An exposed phenylalanine, with a tyrosine close by and a loop rich in aspartate and proline at its side, gives this face of a bacterial protein-tyrosine-phosphatase its character. The binder is a nanobody that lays all three of its CDRs over the patch. Every structure described here is modelled, and every verdict on binding is a prediction computed from that modelled interface, not a measurement.

Target, protein-tyrosine-phosphatase: MSSSTEPVKVLFVCLGNICRSPVAEGVLRDKISEKGLVASVHIDSAGTGAWHVGEQPDRRMRLTARQFGVSLEDIRARKLADEDLWTFDHIFAMDRSNYEDICYLDASGAYHSRVQLFRTFDPSADSPDVPDPYYGGQDGFERVFEMVDRTCDAITEYLIEQHSLSAIGEPGRHK
Starting nanobody: QVQLQESGGGLVQAGGSLRLSCAASGNSRSFIGMGWYRQAPGKEREFVAAIIFNGSTRYADSVKGRFTISRDNAKNTVYLQMNSLKPEDTAVYYCASGGDLYWGQGTQVTVSS

Predicted structure:
């Protein structure tokens, strides 16, 4: 716990930063907390558009997440910025259009290797996209939550393996 | 730069088997999820099977029980074992990675009746 090592930095990106990427942030944060890894993983979200900057996540998404025990109350929408490209170790695009927008921002291509489609971590996916629930009914928000929850289980496992994360700083069984 | 190279296609009699391979090179993050798609003449490309880094898999209903996807992480290679082949399985099979961001050139599978 007294490590000077920088946390692994994770960013979720969707269009408006009010539905898909906030729920991914909240869900991953809860799973990381359950593993005792809060000090080891920094999680944020952003939007490729600026229409909702400063707003809370969509009320329907907040209510849906709360029904499953996840709070999005502290999240505020923000615009994806150039500095996000070199700040975050993992950038997860919620759909292919988001992926293309991030890569367009990274004109040199220096950071493309950090950008992945979110749904590549879920083998049950029919599509690499998390659908935008904004213009749909309530069951769209529930489906998005379920997709995100399932996908974030695999992402949690991946982060732990890739970065050798450990909640326990026990004095060593190692020499 | 990601590159995917398929092999193992060919001509086979109905009821037979083939094993496709897809060797991947480039950024390892591009190989978190890998899969197979196929395209028959005059039809759209369709999903066949996918596998992610932890071994979890998914199959199209039309191939469940007949096809098995697997991976060798040490070789960055994904395999498609195709058993009980039918004429309807005739297609060009494409390897894909990164949620369909990267594609191989395809390998022809022809199942004769």
């Amino acid at each position: 716990m007294s490590s000077s090592t920088e946390p692994v930095k994770v960013l979720f990106v969707c269009l408006g930063n009010i539905c898909r990427s906030p729920v991914a942030e909240g869900v991953l944060r809860d799973k990381i907390s359950e593993k005792g890894l809060v000090a080891s993983v920094h999680i944020d979200s952003a939007g490729t558009g600026a229409w909702h900057v400063g707003e809370q996540p969509d009320r329907r998404m907040r209510l849906t997440a709360r029904q499953f025990g996840v709070s999005l109350e502290d999240i505020r929408a923000r615009k994806l910025a150039d500095e996000d490209l070199w700040t975050f170790d993992h950038i997860f695009a919620m759909d292919r259009s988001n992926y293309e927008d991030i890569c367009y921002l990274d004109a040199s291509g220096a950071y493309h290797s950090r950008v992945q489609l979110f749904r590549t971590f879920d083998p049950s996916a029919d599509s690499p996209d998390v659908p935008d629930p904004y213009y749909g009914g309530q069951d769209g928000f529930e489906r998005v939550f379920e997709m995100v929850d399932r996908t974030c289980d695999a992402i949690t496992e991946y982060l732990i393996e890739q970065h050798s994360l450990s909640a326990i700083g026990e004095p060593g069984r190692h020499k | 730069q990601v590159q995917l190279q398929e092999s193992g296609g060919g001509l086979v009699q109905a009821g037979g088997s083939l094993r496709l391979s897809c060797a991947a090179s480039g950024n390892s993050r591009s190989f978190i999820g890998m899969g197979w798609y196929r395209q028959a003449p005059g039809k759209e490309r369709e999903f066949v099977a996918a596998i992610i880094f932890n071994g979890s898999t998914r199959y199209a209903d039309s191939v469940k029980g007949r096809f098995t996807i697997s991976r060798d992480n040490a070789k960055n290679t994904v395999y498609l074992q195709m058993n009980s082949l039918k004429p309807e399985d005739t297609a060009v099979y494409y390897c894909a990675s990164g949620g369909d961001l990267y594609w191989g050139q395809g390998t022809q599978v022809t199942v004769s009746s």

Numbering runs sequentially along each chain. The phenylalanine is the target's F121, the tyrosine is Y158, and the acidic loop runs from D122 to P128. In the starting model, the nanobody's F53 (CDR2) packs on F121, A154, E157 and Y158, and its I32 (CDR1) covers T120, F121 and Y158. R29 (CDR1) reaches the backbone of D89, R58 (CDR2) pairs with D126, and L101 (CDR3) rests on Y99 and L117. The changes below are made in pairs, each pair on the best design so far, the parent.

The first mutant carries I32V and G33R, neighbouring substitutions in CDR1. I32 packs on the target's T120, F121 and Y158, while G33 only grazes T120. Predicted affinity is much higher, and this mutant becomes the parent. V32 stays on F121 and Y158; R33 packs on T120 and A125 and hydrogen-bonds to the backbone of D122 and A125. Probably the long, polar arginine makes contacts that glycine cannot, though the pair is not separated.

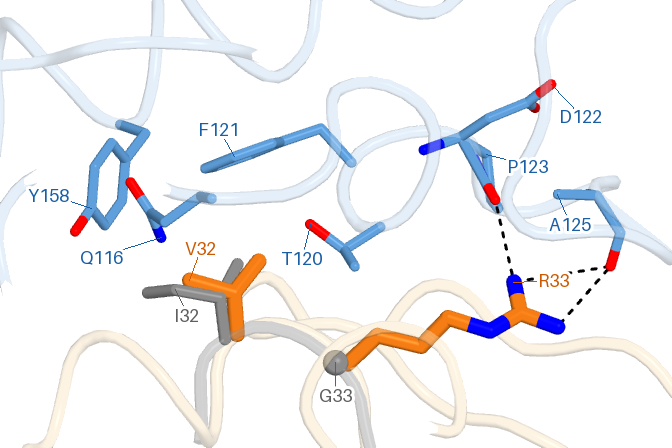
Close-up of I32V and G33R, with the old side chains in gray, the new ones in orange and the target's Q116, T120, F121, D122, P123, A125 and Y158 in blue. Each close-up shows one of several predicted models, with close polar atoms joined by dashes; some don't hold up in repeat predictions, and the text doesn't count them.

Next come R29G in CDR1 and F53N in CDR2. In the parent, the R29 side chain hydrogen-bonds to H90 and to the backbone of D89, and its own backbone bonds to Q116; F53 packs on F121, A154, E157 and Y158. The mutant's predicted affinity is much lower, and the model settles on no reliable placement for either new residue. A likely reason is that G29 has no side chain to replace those polar contacts, and N53 is a poor match for an aromatic surface.

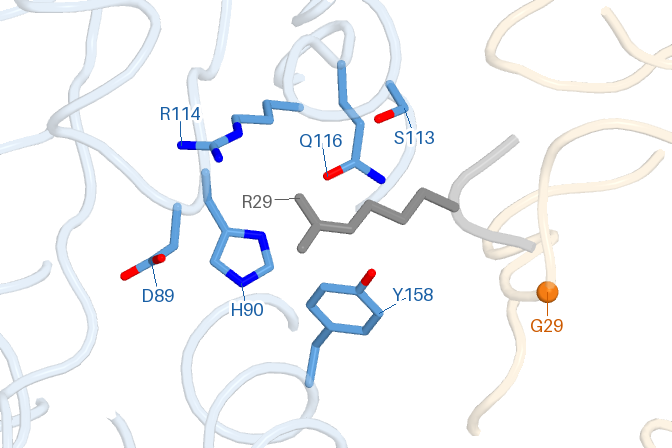
Close-up of R29G, laid onto the earlier design's pose, with the target's D89, H90, S113, R114, Q116 and Y158.

The same two positions change again in R29F plus F53I, which puts an aromatic ring where R29 bonds to D89, H90 and Q116, and a branched aliphatic where F53 meets F121 and Y158. Again predicted affinity is much lower, with neither residue placed reliably. F29 has no polar side-chain group to take over from arginine, which may be part of the cost.

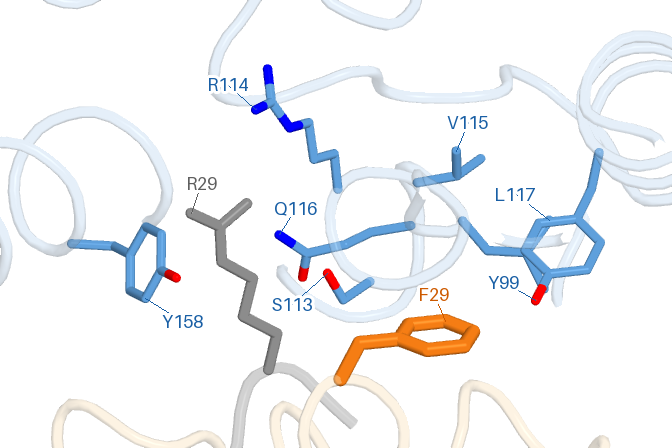
Close-up of R29F, with the target's Y99, S113, R114, V115, Q116, L117 and Y158.

Another mutant combines F53W with G98H in CDR3. F53 covers F121, A154, E157 and Y158; G98 merely brushes L117 and T120. Predicted affinity falls steeply. W53 packs on E157, Y158 and E161 but no longer on F121 or A154, and N54 stops packing on E157. H98 does gain contacts with Y99, Q116 and L117, evidently without compensating. Tryptophan may simply be too large for the place F53 fills.

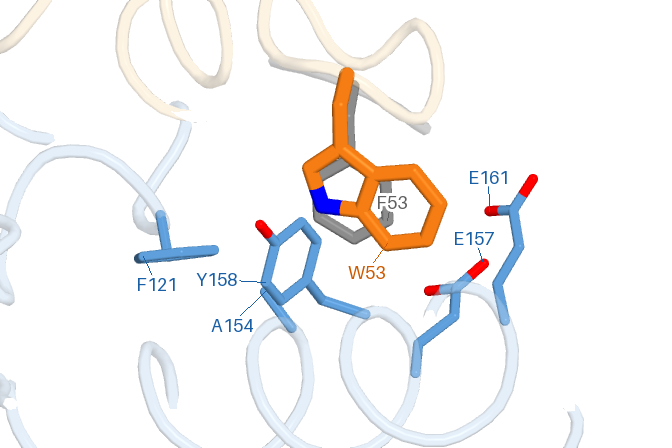
Close-up of F53W, with the target's F121, A154, E157, Y158 and E161.

R29Y and T57V come next. R29 still holds D89, H90 and Q116, while T57, in CDR2, has only a marginal contact with P123. This mutant's predicted affinity is lower, a plain loss rather than a drastic one. Y29 packs on H90, S113, R114, Q116 and Y158 and keeps the backbone bond to Q116, but V57 touches nothing steadily. The tyrosine's packing probably does not make up for the lost bonds to D89 and H90.

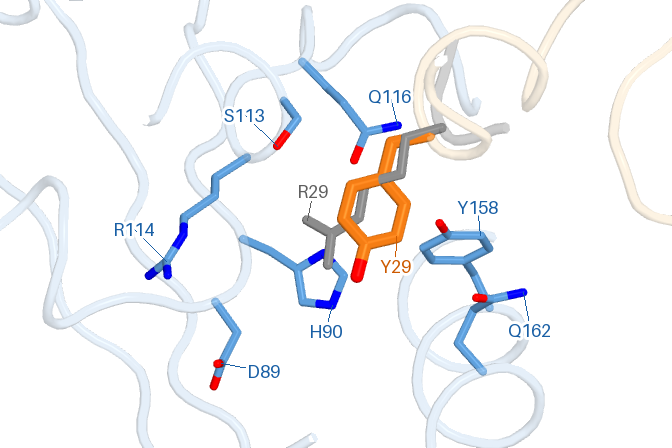
Close-up of R29Y, with the target's D89, H90, S113, R114, Q116, Y158 and Q162.

F53W returns, this time beside G98K. The parent's F53 packs on F121, A154, E157 and Y158, and G98 lies lightly against L117 and T120. Predicted affinity is much lower once more, and neither new side chain has a dependable position. Both are far bulkier than what they replace, so crowding is a reasonable guess.

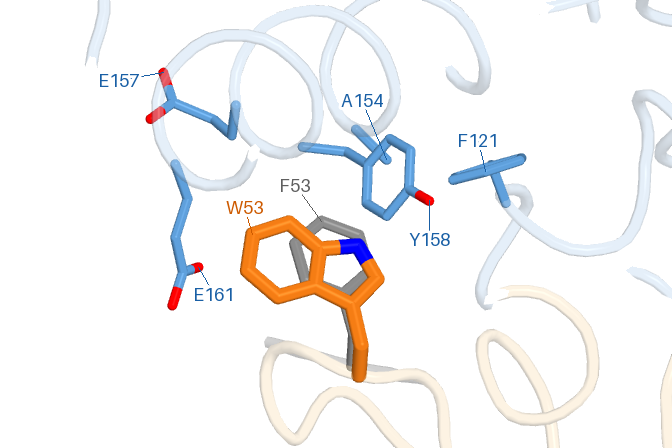
Close-up of F53W beside G98K, with the target's F121, A154, E157, Y158 and E161.

V32S and L101Y alter two hydrophobic contacts, V32 on F121 and Y158 and L101 on Y99 and L117. The mutant has a much lower predicted affinity, with no trustworthy pose for S32 or Y101. Serine is small and polar, so it probably covers the target's aromatic rings less well than valine; what Y101 contributes cannot be told apart.

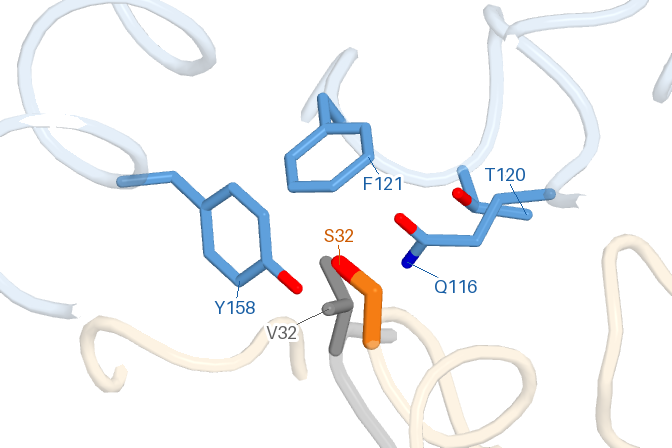
Close-up of V32S, with the target's Q116, T120, F121 and Y158.

In N27G plus G99T, the first substitution is in CDR1, where the N27 side chain hydrogen-bonds to the backbone of S113. The second is in CDR3, where G99 lies loosely near L117, T120 and P128. Predicted affinity drops sharply. G27 makes no steady contact, while T99 now packs on P128. The loss of the asparagine's hydrogen bond may outweigh that modest gain.

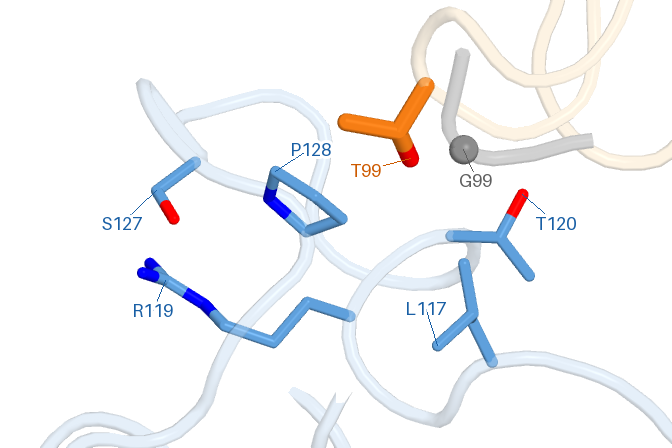
Close-up of G99T, with the target's L117, R119, T120, S127 and P128.

S28I joins R58K. S28, in CDR1, has no steady contact with the target; R58, in CDR2, packs on S124 and D126 and hydrogen-bonds to the backbone of S124. Predicted affinity is essentially unchanged, so the parent stays. I28 also touches nothing, and K58 keeps only its packing on S124, while N27 adds packing on S113. Lysine preserves the positive charge near D126, which may be why so little is lost.

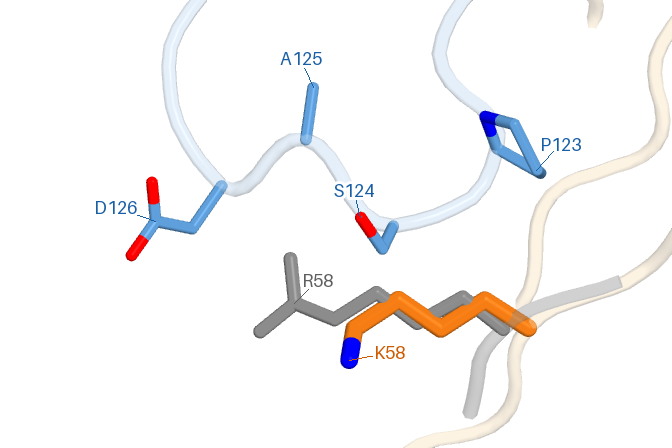
Close-up of R58K beside S28I, with the target's P123, S124, A125 and D126.

CDR3 then takes G99F and D100G. G99 sits near L117, T120 and P128 without real packing, and D100 only skims P128. The mutant has higher predicted affinity and becomes the parent. F99 spreads over R119, T120, A125, D126, S127 and P128; G100 touches nothing steadily, and L101 gives up L117. The gain plausibly reflects the broad surface an aromatic ring covers.

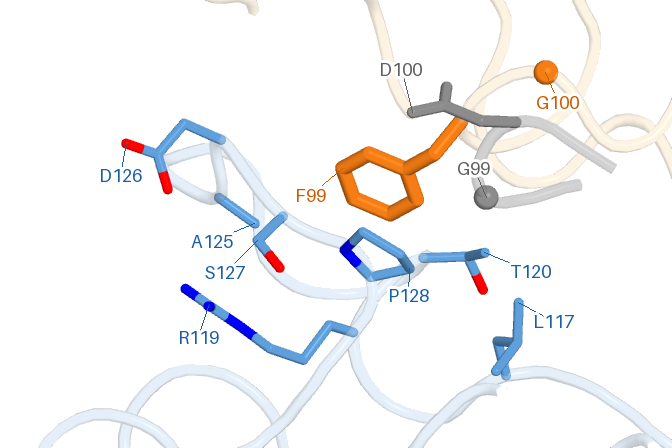
Close-up of G99F and D100G, with the target's L117, R119, T120, A125, D126, S127 and P128.

On this new parent, R29L replaces the arginine that bonds to D89, H90 and Q116, and I52D changes a CDR2 isoleucine that packs on P123. Predicted affinity is much lower, and neither residue is placed with confidence. D52 would bring a negative charge close to the target's own D122 and D126, a likely source of repulsion.

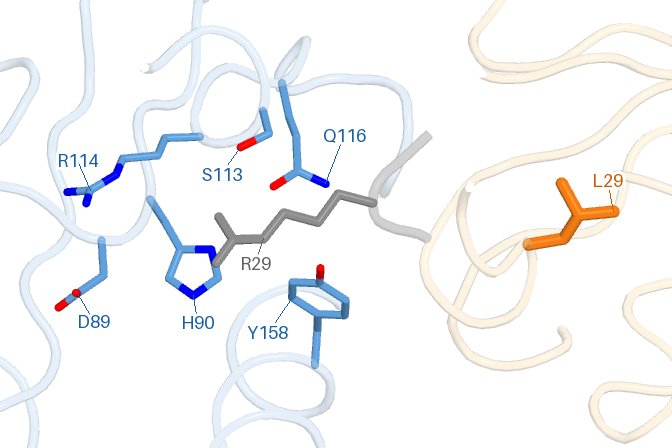
Close-up of R29L, laid onto the earlier design's pose, with the target's D89, H90, S113, R114, Q116 and Y158.

F31L and R58K follow. F31, in CDR1, makes no steady contact, and R58 has its packing on S124 and D126 and its bond to the backbone of S124. Predicted affinity barely moves, and the parent stands. L31 is equally idle; K58 keeps the S124 bond and packing, though V32 loses T120. Lysine again seems a fair stand-in, being long and positively charged.

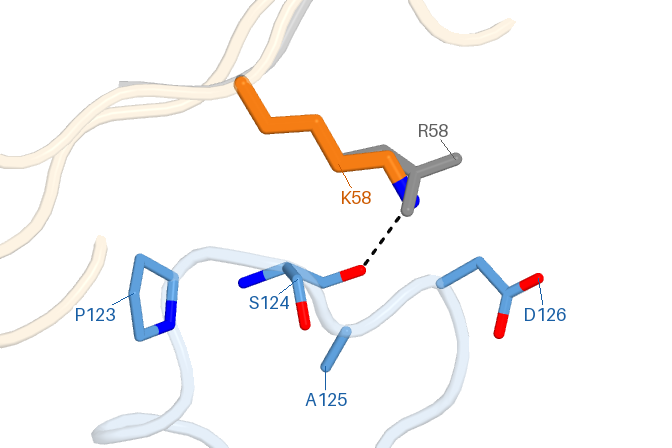
Close-up of R58K beside F31L, with the target's P123, S124, A125 and D126.

R33K and F99M come together. R33 packs on T120 and bonds to the backbone of A125, and F99 covers the stretch from R119 to P128. The mutant's predicted affinity is much lower. K33 still packs on T120 and bonds to the backbone of D122 and A125, whereas M99 loses R119 and D126. Losing the flat aromatic ring may matter, but the contacts alone do not account for so large a fall.

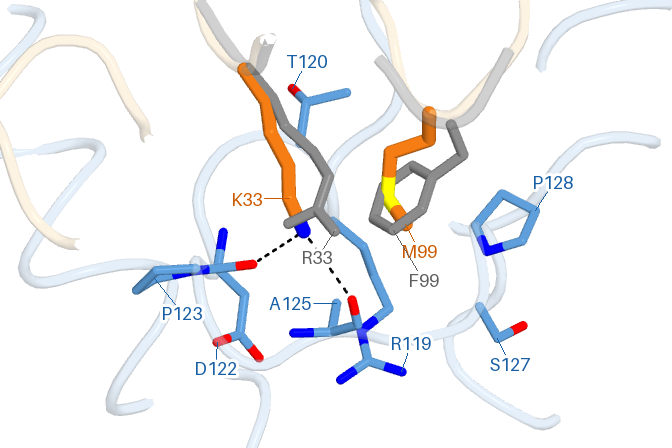
Close-up of F99M and R33K, with the target's R119, T120, D122, P123, A125, S127 and P128.

R29F is tried again, now with R58Y, so the bonds to D89, H90 and Q116 and the contacts with S124 and D126 are altered at once. Predicted affinity is again much lower. F29 packs on S113 and Q116 without a hydrogen bond, and Y58 packs on P123, S124 and A125. Two positive charges have gone from beside an acidic surface, which probably hurts.

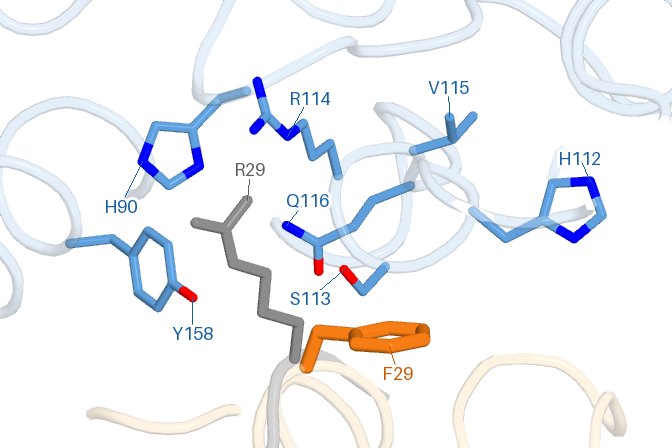
Close-up of R29F, with the target's H90, H112, S113, R114, V115, Q116 and Y158.

R58K appears with G98A. R58 packs on S124 and D126 and bonds to the backbone of S124; G98 just grazes T120. Predicted affinity is higher, and this mutant is the new parent. K58 packs on S124 and forms a salt bridge with D126, N27 regains its bond to the backbone of S113, and A98 stays only lightly in touch with L117 and T120. The opposite charges of K58 and D126 may help, though G98A could equally matter.

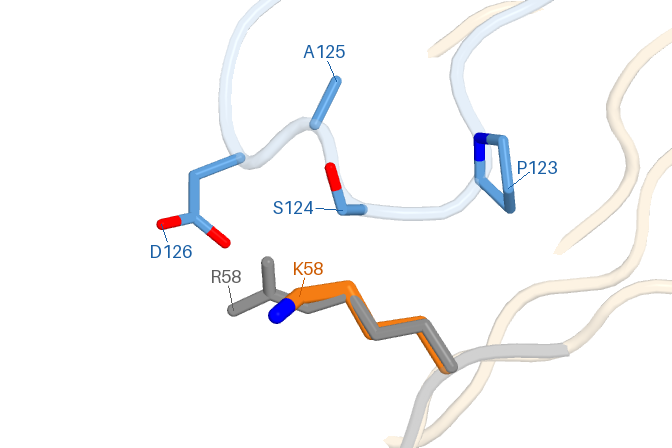
Close-up of R58K beside G98A, with the target's P123, S124, A125 and D126.

F99N and L101W both fall in CDR3, where F99 covers R119 to P128 and L101 packs on Y99. Predicted affinity is much lower, even though W101 packs on R96, Y99, E100 and L117. N99 hydrogen-bonds to T120 but packs only on P128, so a small polar side chain probably cannot replace the ring's coverage.

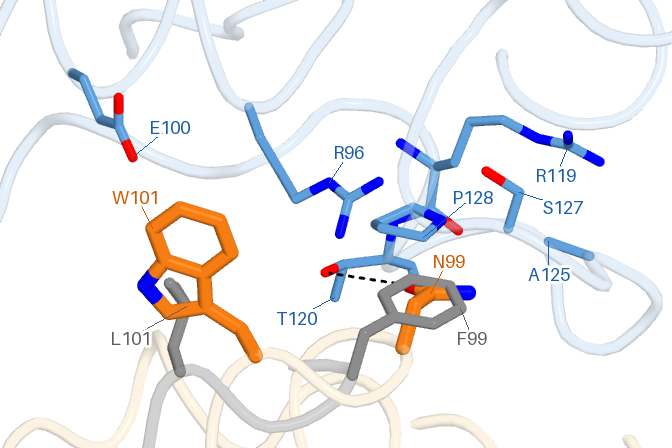
Close-up of F99N and L101W, with the target's R96, E100, R119, T120, A125, S127 and P128.

Finally, R33K is paired with L101F. R33 packs on T120 and bonds to the backbone of D122 and A125; L101 packs on Y99. The mutant is predicted to bind with much lower affinity. Yet K33 keeps every one of those contacts and F101 adds L117, so the contacts do not explain the loss.

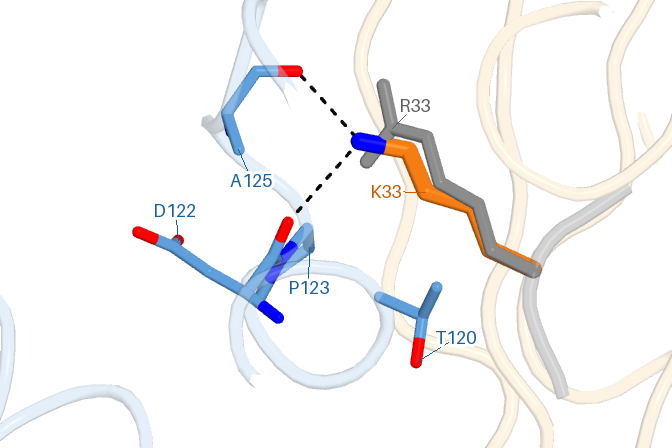
Close-up of R33K beside L101F, with the target's T120, D122, P123 and A125.

The best design overall is therefore the R58K and G98A mutant, which also carries I32V, G33R, G99F and D100G. Its predicted affinity is much higher than the starting nanobody's.

Final nanobody: QVQLQESGGGLVQAGGSLRLSCAASGNSRSFVRMGWYRQAPGKEREFVAAIIFNGSTKYADSVKGRFTISRDNAKNTVYLQMNSLKPEDTAVYYCASAFGLYWGQGTQVTVSS

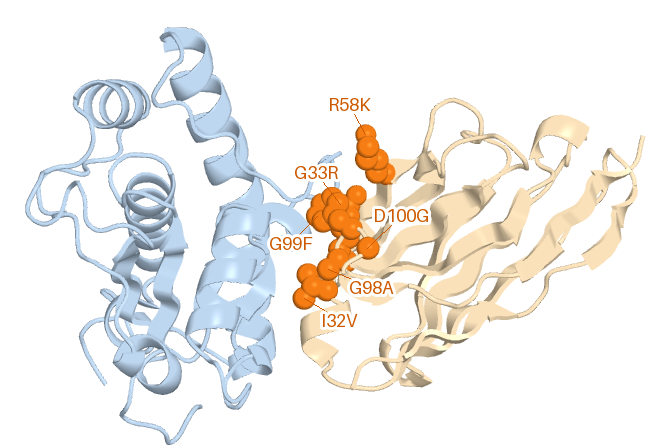
The whole final complex, with the target in pale blue, the binder in pale orange and the side chains that differ from the start as orange spheres.

What this target wants, as far as the predictions go, is a hydrophobic centre ringed by polar and positive contacts. At 53 they favor phenylalanine against F121 and Y158: asparagine, isoleucine and tryptophan all come with large losses. At 29 they favor arginine, bonded to D89 and H90; glycine, leucine, phenylalanine and tyrosine all do worse, tyrosine least badly. Each of those mutants carries a second substitution, so the blame is shared.

Beside the acidic loop, arginine at 33 is favored, and lysine there fares badly in both pairings even with its contacts kept. Position 58 is more forgiving, since lysine does as well as arginine, while tyrosine appears only in a losing pair. At 99 a broad aromatic side chain is favored over glycine, and threonine, methionine and asparagine all sit in losing pairs. Leucine at 101 looks better left alone, as tyrosine, tryptophan and phenylalanine each accompany a large loss. Position 98 seems to prefer something small: alanine is in a winning pair, histidine and lysine in losing ones.

The predictions also favor keeping N27 for its bond to S113, a small hydrophobic residue at 32, and I52 against P123, though each rests on few tests. The things to avoid are negative charge facing the acidic loop, polar replacements on the aromatic centre, and extra bulk where the fit is already close.